Designing a minibinder against a Magnetococcus Rrf2 regulator

The target is a BadM/Rrf2 family transcriptional regulator from Magnetococcus, or possibly one domain of it. The site is mostly helical, with hydrophobic side chains bordered by histidines and charged residues.

Target sequence: MLRLSRMTDYGTLVMMHMAKAPERVHSASEIAQHTKLPEPSVRKVLKIMVRAELLCSVRGLKGGYRLAKLPLEISLEALITALEGTAVAITDCCDDEQTDHCEQFDACHMRPHWVVINEAIRHALQGVTVQDLLSSADPTS

Starting 67-residue binder: SNRIARDSRELFEVARREFRLLGADDAVRNLEAKYAAIQRGPAADAPIGLLRLINDIIDEFERVANQ

The two are predicted to dock like this:
């Protein structure tokens, strides 16, 4: 489990549900029912993922959302970036507005090392797809 | 394929090197032990193993930063 926002956790669950039937159009209410997530939260993550071009919206009475790409074409890095609004986050120990209050002086000296580690984390997440997540899930559920 | 295991090893090696450069010997030892545990288990080639490694790296980095 990643140390990321609740919105990223919800979006990942929604994406995994939809990716099991990637050709289908899924309604927000159907997704909420199957994932056991609050429908307002589901609608919010669906909108974010449409804006990031991971999903398409479909108009009409039988409308909803479907994947815009194959599950093997959607990396975890792309999904997390869309849902967090930035790449996998670095701690913000050296905020310029709080430089006078920075109790984390040693953390500021650590920042170049975190930049290197964070880039390696992003690279590894680029190598994991939604298809990989589906394949590692227990198929007997 | 062993793609996820390969990427996990590369990430581990980068993190270990950076902790060594920081002089964080305890973090290096802790991370080595945690990585070895992942590699012995069923998650070595699975996305959950990589996600565990990432969380372990973040935990160790925060521990070093708070010293």
């Amino acid at each position: 489990m990643l140390r990321l926002s609740r919105m990223t956790d919800y979006g990942t669950l929604v994406m995994m549900h939809m990716a099991k039937a990637p050709e289908r159009v899924h309604s927000a209410s159907e997704i909420a029912q199957h994932t056991k997530l609050p429908e307002p939260s589901v609608r919010k993550v669906l909108k974010i993922m449409v804006r990031a071009e991971l999903l398409c919206s479909v108009r009409g009475l039988k409308g909803g959302y479907r994947l815009a790409k194959l599950p093997l074409e959607i990396s975890l890095e792309a999904l997390i970036t869309a849902l967090e609004g930035t790449a996998v986050a670095i701690t913000d120990c050296c905020d310029d507005e709080q430089t006078d209050h920075c109790e984390q002086f040693d953390a500021c000296h650590m920042r170049p090392h975190w930049v290197v580690i964070n880039e390696a984390i992003r690279h590894a997440l680029q190598g994991v797809t939604v298809q990989d997540l589906l394949s590692s899930a227990d198929p007997t559920s | 394929s062993n793609r996820i295991a390969r990427d996990s090893r590369e990430l581990f090696e980068v993190a270990r090197r950076e902790f060594r450069l920081l002089g964080a010997d305890d973090a290096v030892r802790n991370l080595e032990a945690k990585y070895a545990a992942i590699q012995r288990g069923p998650a070595a080639d699975a996305p959950i193993g990589l996600l565990r490694l990432i969380n372990d790296i973040i935990d160790e980095f925060e521990r070093v930063a708070n010293q």

The binder docks through helices 1 and 3. All structures and binding changes here are computed, and none has been confirmed by measurement. Each candidate makes swaps in the reference, meaning the best binder so far.

1. Under p.Leu21Glu/p.Lys34Met/p.Phe61Tyr, the interface is predicted to become weaker. Binder Met34 reaches target Ile121, but Glu21 only grazes target His113, and Tyr61 leaves target Met110, His113 and Ile117 as the binder shifts. The lost packing may outweigh the gain.

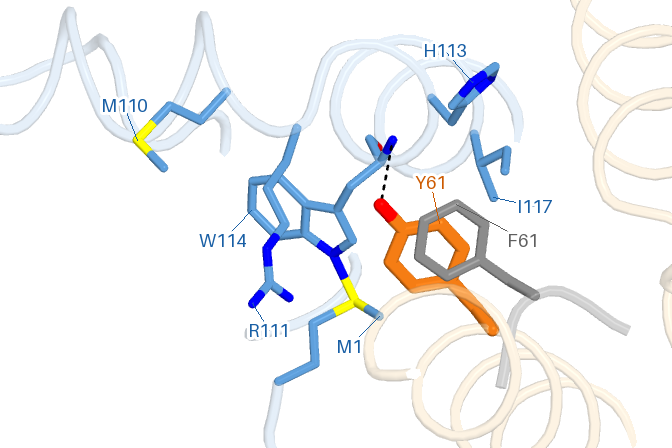
p.Phe61Tyr, with the old side chain gray, the new one orange, and target residues including Met110, His113, Trp114 and Ile117 blue. Here and below, any dashes link polar atoms that lie close in one sampled model; the discussion ignores those that don't recur across predictions.

2. For the p.Ile54Phe variant, predicted binding deteriorates. Binder Ile54, on helix 3, sits against target Leu2, Ile121 and Leu125. Phenylalanine keeps target Ile121 but trades the others for Leu4 and Val88, while binder Asn55 loses a hydrogen bond. The rigid ring probably fits less well than an aliphatic chain.

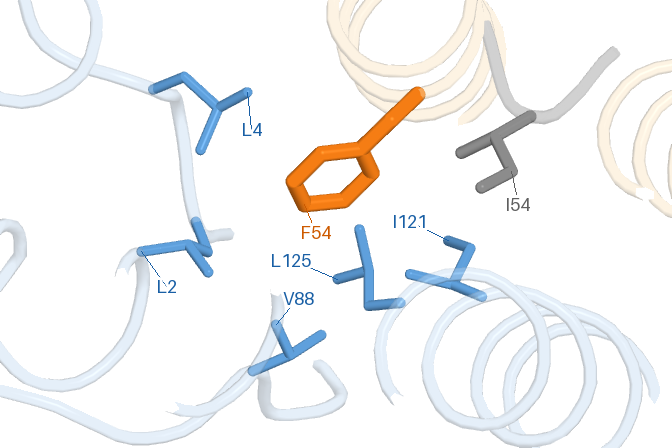
p.Ile54Phe with target Leu2, Leu4, Val88, Ile121 and Leu125.

3. p.Glu18Gln/p.Asn55Thr/p.Phe61Tyr makes modelled binding no different. Binder Gln18 keeps the hydrogen bond to target His113, suggesting that it needs no charge. Binder Thr55 drops asparagine's hydrogen bonds to the target's N-terminal backbone, and Tyr61 again leaves target His113 and Ile117, without evident net cost.

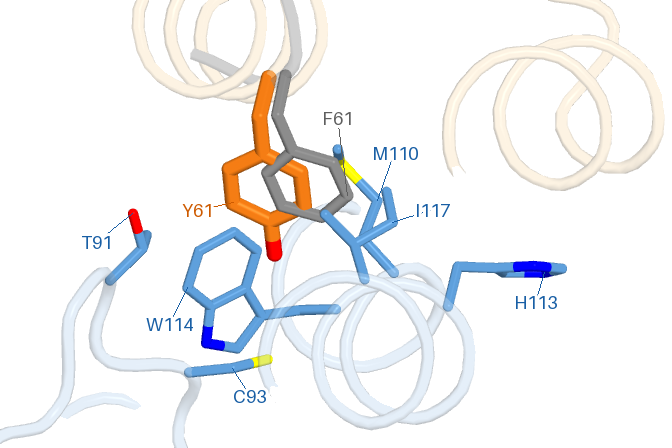
p.Phe61Tyr with target Thr91, Met110, His113, Trp114 and Ile117.

4. Owing to p.Val14Leu/p.Ala15Trp/p.Phe61Tyr, the complex is expected to weaken greatly. On binder helix 1, Trp15 reaches target Ile117 and Ile121, where alanine made little contact, but Leu14 loses target Val116. Binder Tyr61 sheds contacts as before. The added bulk may explain why the binder shifts.

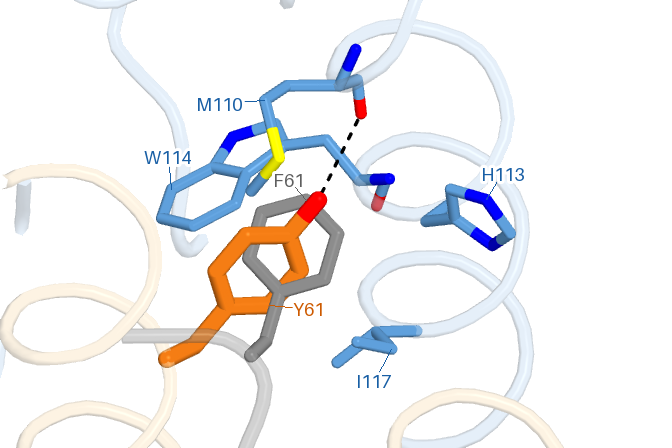
p.Phe61Tyr with target Met110, His113, Trp114 and Ile117.

5. Under p.Glu18Arg/p.Leu51Glu/p.Ile54Leu, the modelled interface becomes neither stronger nor weaker. Binder Arg18 still hydrogen-bonds to target His113 despite the reversed charge. Binder positions 51 and 54 both lose target Leu2, but Leu54 keeps target Ile121 and Leu125, plausibly the more important partners.

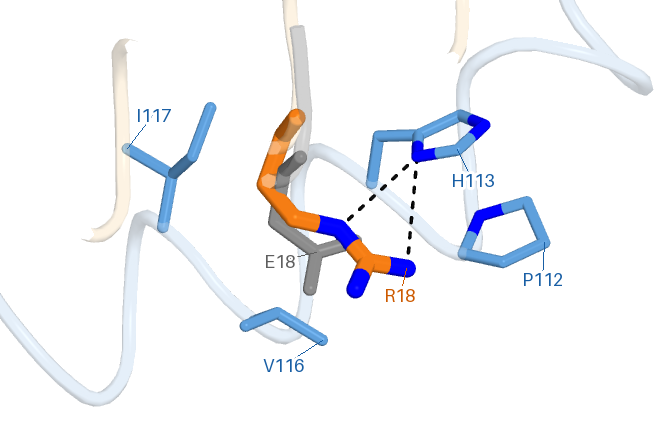
p.Glu18Arg with target His113, Val116 and Ile117.

6. For p.Pro47Ile/p.Asn55Val/p.Asp59Tyr, computed binding persists essentially unchanged. Binder Ile47 retains proline's contacts with target Val128, Asp132 and Leu133. The other swaps remove backbone hydrogen bonds and a salt bridge to target Arg3, so these N-terminal links may contribute little.

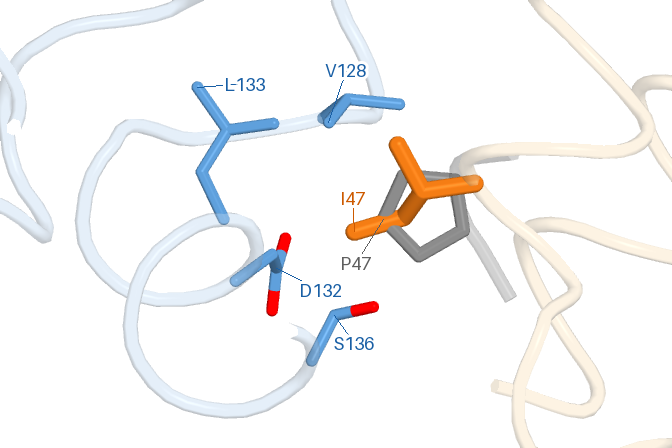
p.Pro47Ile with target Val128, Asp132, Leu133 and Ser136.

7. p.Ala65Tyr makes no real difference to predicted binding. At the end of binder helix 3, tyrosine keeps alanine's contact with target Met110 and adds Phe105. The extra contact may be too peripheral to matter.

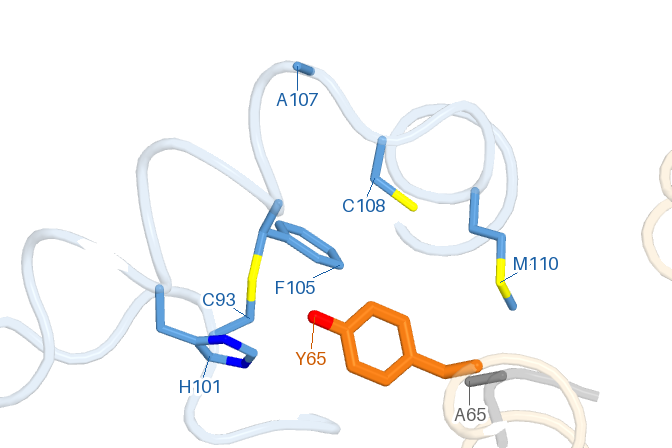
p.Ala65Tyr with target Phe105 and Met110.

8. Owing to p.Glu10Asp/p.Glu18Tyr/p.Leu22Phe, the modelled complex weakens. Binder Asp10 has no lasting contact, and Tyr18 loses the hydrogen bond to target His113. Binder Phe22 adds target His109, but Phe61 loses target His113 and Ile117. Two new rings may crowd this patch.

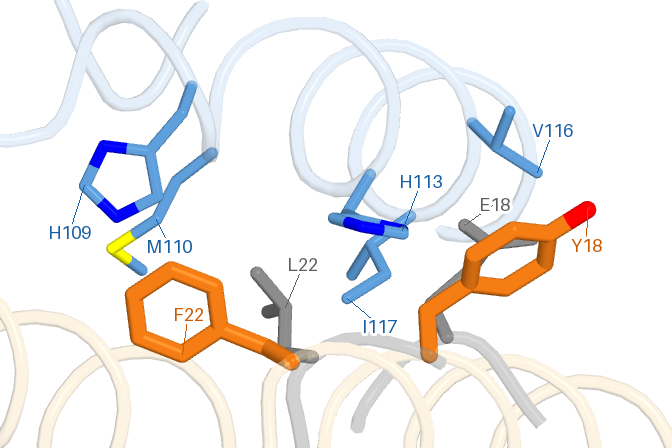
p.Glu18Tyr/p.Leu22Phe with target His109, Met110, His113 and Ile117.

9. Under p.Leu11Asp/p.Asp59Pro/p.Phe61Tyr, the interface is expected to become weaker. Binder Asp11 gains hydrogen bonds to target His123 and Ala124 but gives up leucine's packing against target Ile121. Binder Pro59 removes a salt bridge and may distort helix 3. The binder shifts, with Tyr61 moving toward target Ile90 and Thr91.

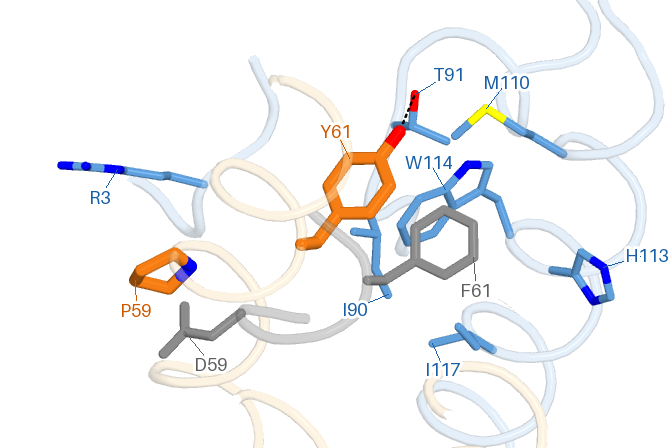
p.Asp59Pro/p.Phe61Tyr with target Arg3, Ile90, Thr91 and Trp114.

10. For p.Ile4Leu/p.Asp7Glu/p.Ile58Lys, predicted binding stays about level. Binder Lys58 loses isoleucine's contact with target Trp114, while binder Leu4 and Glu7 both reach target Val128. Gains and losses may cancel.

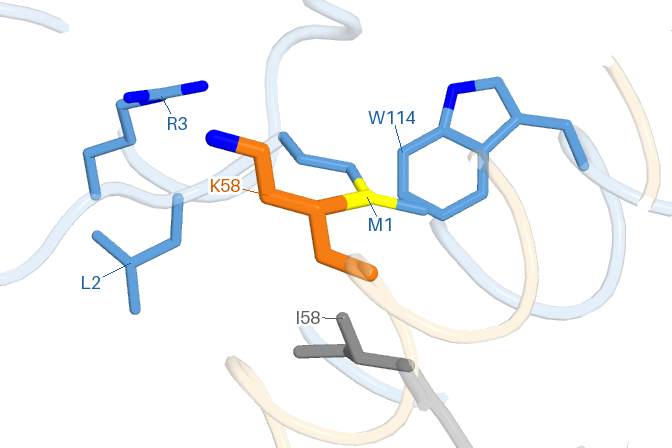
p.Ile58Lys with target Met1, Leu2, Arg3 and Trp114.

11. p.Glu18His/p.Glu62Ser/p.Ala65Gly leaves computed binding much the same. Binder His18 preserves the hydrogen bond to target His113. Binder Ser62 loses the salt bridge to target Arg3, and Gly65 only brushes target Met110, suggesting that these two positions are forgiving.

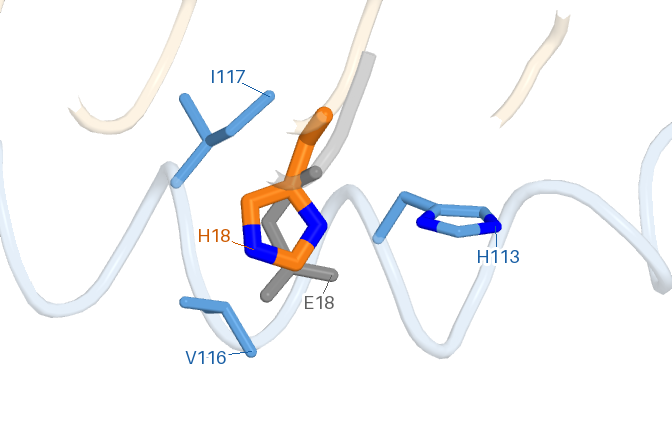
p.Glu18His with target His113, Val116 and Ile117.

12. Owing to p.Ile4Val/p.Leu22Pro/p.Ile54Gly, the complex is predicted to weaken sharply. The binder cannot be placed reliably, so its new contacts are unknown. Proline and glycine both tend to destabilize helices, and here they replace side chains that covered target Met110, His113, Ile121 and Leu125.

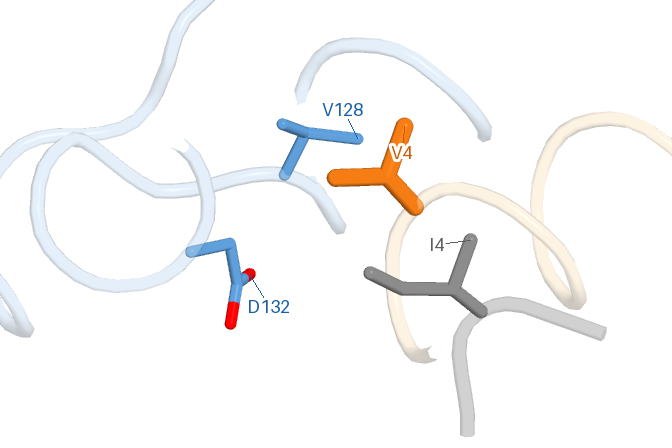
p.Ile4Val with target Val128 and Asp132.

13. Under p.Asp7Arg, the predicted interface becomes stronger. On binder helix 1, Asp7 hardly reaches the target, whereas arginine hydrogen-bonds to target His123 and lies along Ala124, Gly127 and Val128. Its long chain and donor-rich tip probably supply both reach and bonding. This candidate becomes the reference.

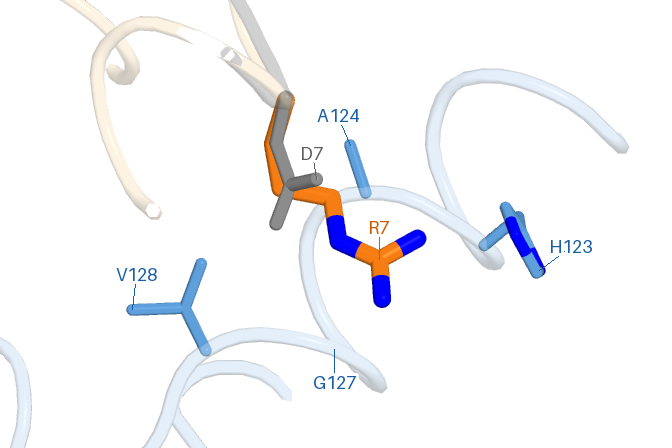
p.Asp7Arg with target His123, Ala124, Gly127 and Val128, the old binder overlaid on the new pose.

14. For p.Arg3Phe/p.Leu21Ile/p.Glu62His, modelled binding deteriorates. Binder Phe3 touches target Val128 and Asp132 but cannot keep arginine's salt bridge to the latter. Binder positions 21 and 62 retain their current partners, target His113 and Met1, so the lost bridge is a plausible but untested cause.

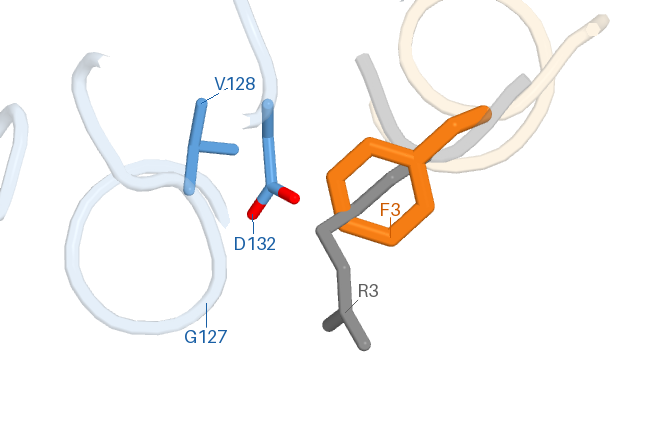
p.Arg3Phe with target Gly127, Val128 and Asp132.

15. p.Ile58Val makes predicted binding weaker. In this reference, binder Ile58 rests against target Arg3. Valine meets target Trp114 instead, while binder Leu51 and Ile54 lose target Thr8 and Leu4, respectively. The shorter side chain may loosen packing along helix 3.

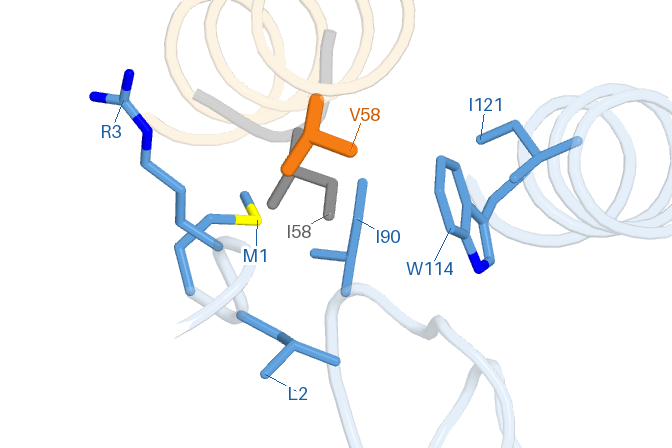
p.Ile58Val with target Arg3, Ile90, Trp114 and Ile121.

16. Owing to p.Ala43Ser/p.Leu51Val/p.Asn55Leu, the complex is predicted to strengthen. Binder Ser43, in a loop, stays off the target, and Val51 makes lighter contact than leucine did. Binder Leu55 exchanges asparagine's contacts with target Arg3 and Leu4 for Arg6, Thr8 and Glu84. The binder resettles, and its Arg7 now hydrogen-bonds to the target backbone at Ala124 and Gln126. This seating may explain the gain, though no swap is isolated. All three join the reference.

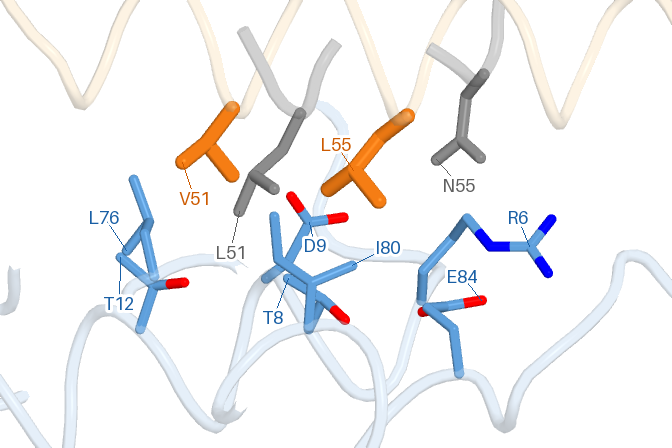
p.Leu51Val/p.Asn55Leu with target Arg6, Thr8, Thr12, Leu76, Ile80 and Glu84.

17. Under p.Glu18Gln/p.Asp45Phe/p.Pro47Leu, the computed interface becomes much weaker. Binder Gln18 and Leu47 keep the existing partners, and loop position 45 remains off the target. Binder Ile48 and Leu55 lose target Leu133 and Arg6, respectively, but the contacts hardly explain so large a drop.

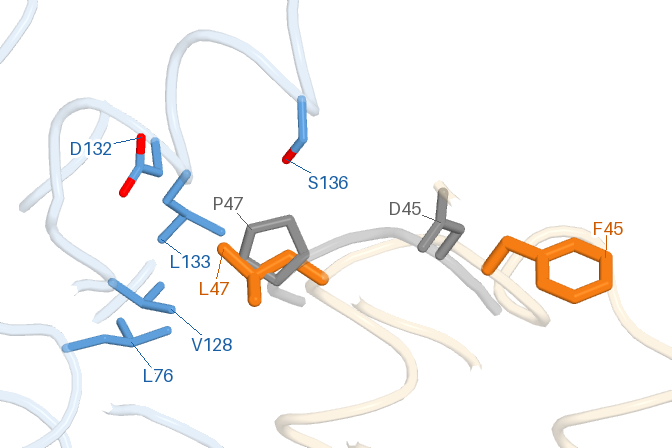
p.Asp45Phe/p.Pro47Leu with target Val128, Asp132 and Leu133.

18. For p.Ile4Val/p.Leu21Glu/p.Pro47Leu, binding is expected to deteriorate. Binder Leu47 adds target Leu76, but Val4 loses a marginal contact and Glu21 largely withdraws from target His113. As in candidate 1, glutamate may replace leucine's packing poorly.

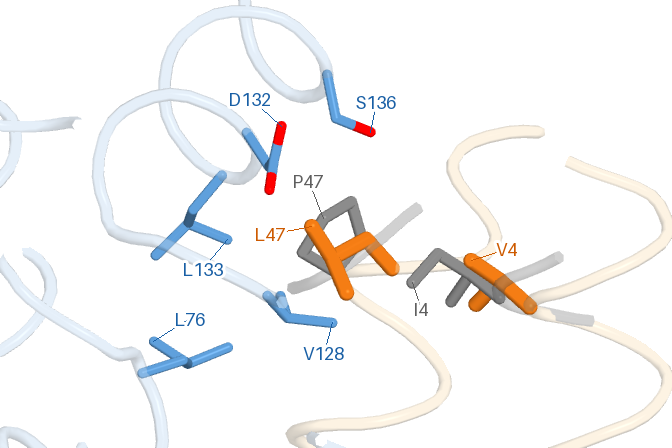
p.Ile4Val/p.Pro47Leu with target Leu76, Val128, Asp132 and Leu133.

The best design by prediction is candidate 16, which carries p.Asp7Arg/p.Ala43Ser/p.Leu51Val/p.Asn55Leu.

Final sequence: SNRIARRSRELFEVARREFRLLGADDAVRNLEAKYAAIQRGPSADAPIGLVRLILDIIDEFERVANQ

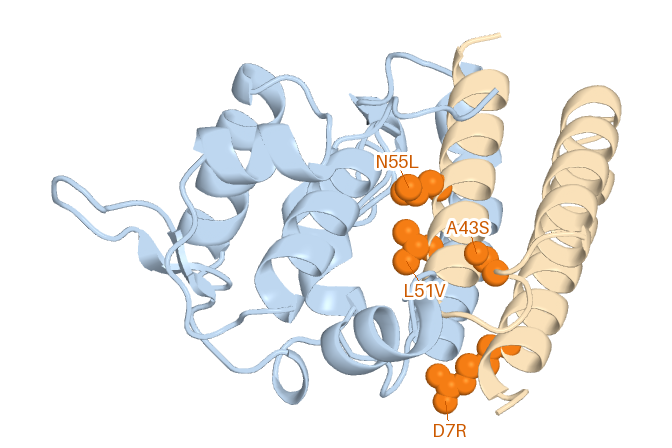
The final complex, with the target pale blue, the binder pale orange and side chains that differ from the start as orange spheres.

The predictions favor a hydrophobic binder face along the target stretch from Met110 to Leu125, built from binder Leu11, Val14, Leu21, Leu22, Leu50, Ile54, Ile58 and Phe61. Binder position 54 prefers isoleucine to phenylalanine and appears to accept leucine. Position 58 prefers isoleucine to valine, although lysine is tolerated alongside other swaps. Val51 and Leu55 are favored as a set with Ser43.

Around that face, the models favor arginine at binder position 7, reaching the target near Ala124, and probably keeping binder Arg3. Binder position 18 seems to want a hydrogen bond to target His113, which glutamate, glutamine, arginine and histidine all supply.

They argue against proline within the binder's helices at 22 or 59, glycine at 54, acids at 11 or 21, extra bulk at 14 and 15, and leucine at 47, although all of this evidence comes from combined swaps. Tyrosine at binder position 61 loses target His113 and Ile117 in every candidate carrying it, so phenylalanine is the safer predicted choice.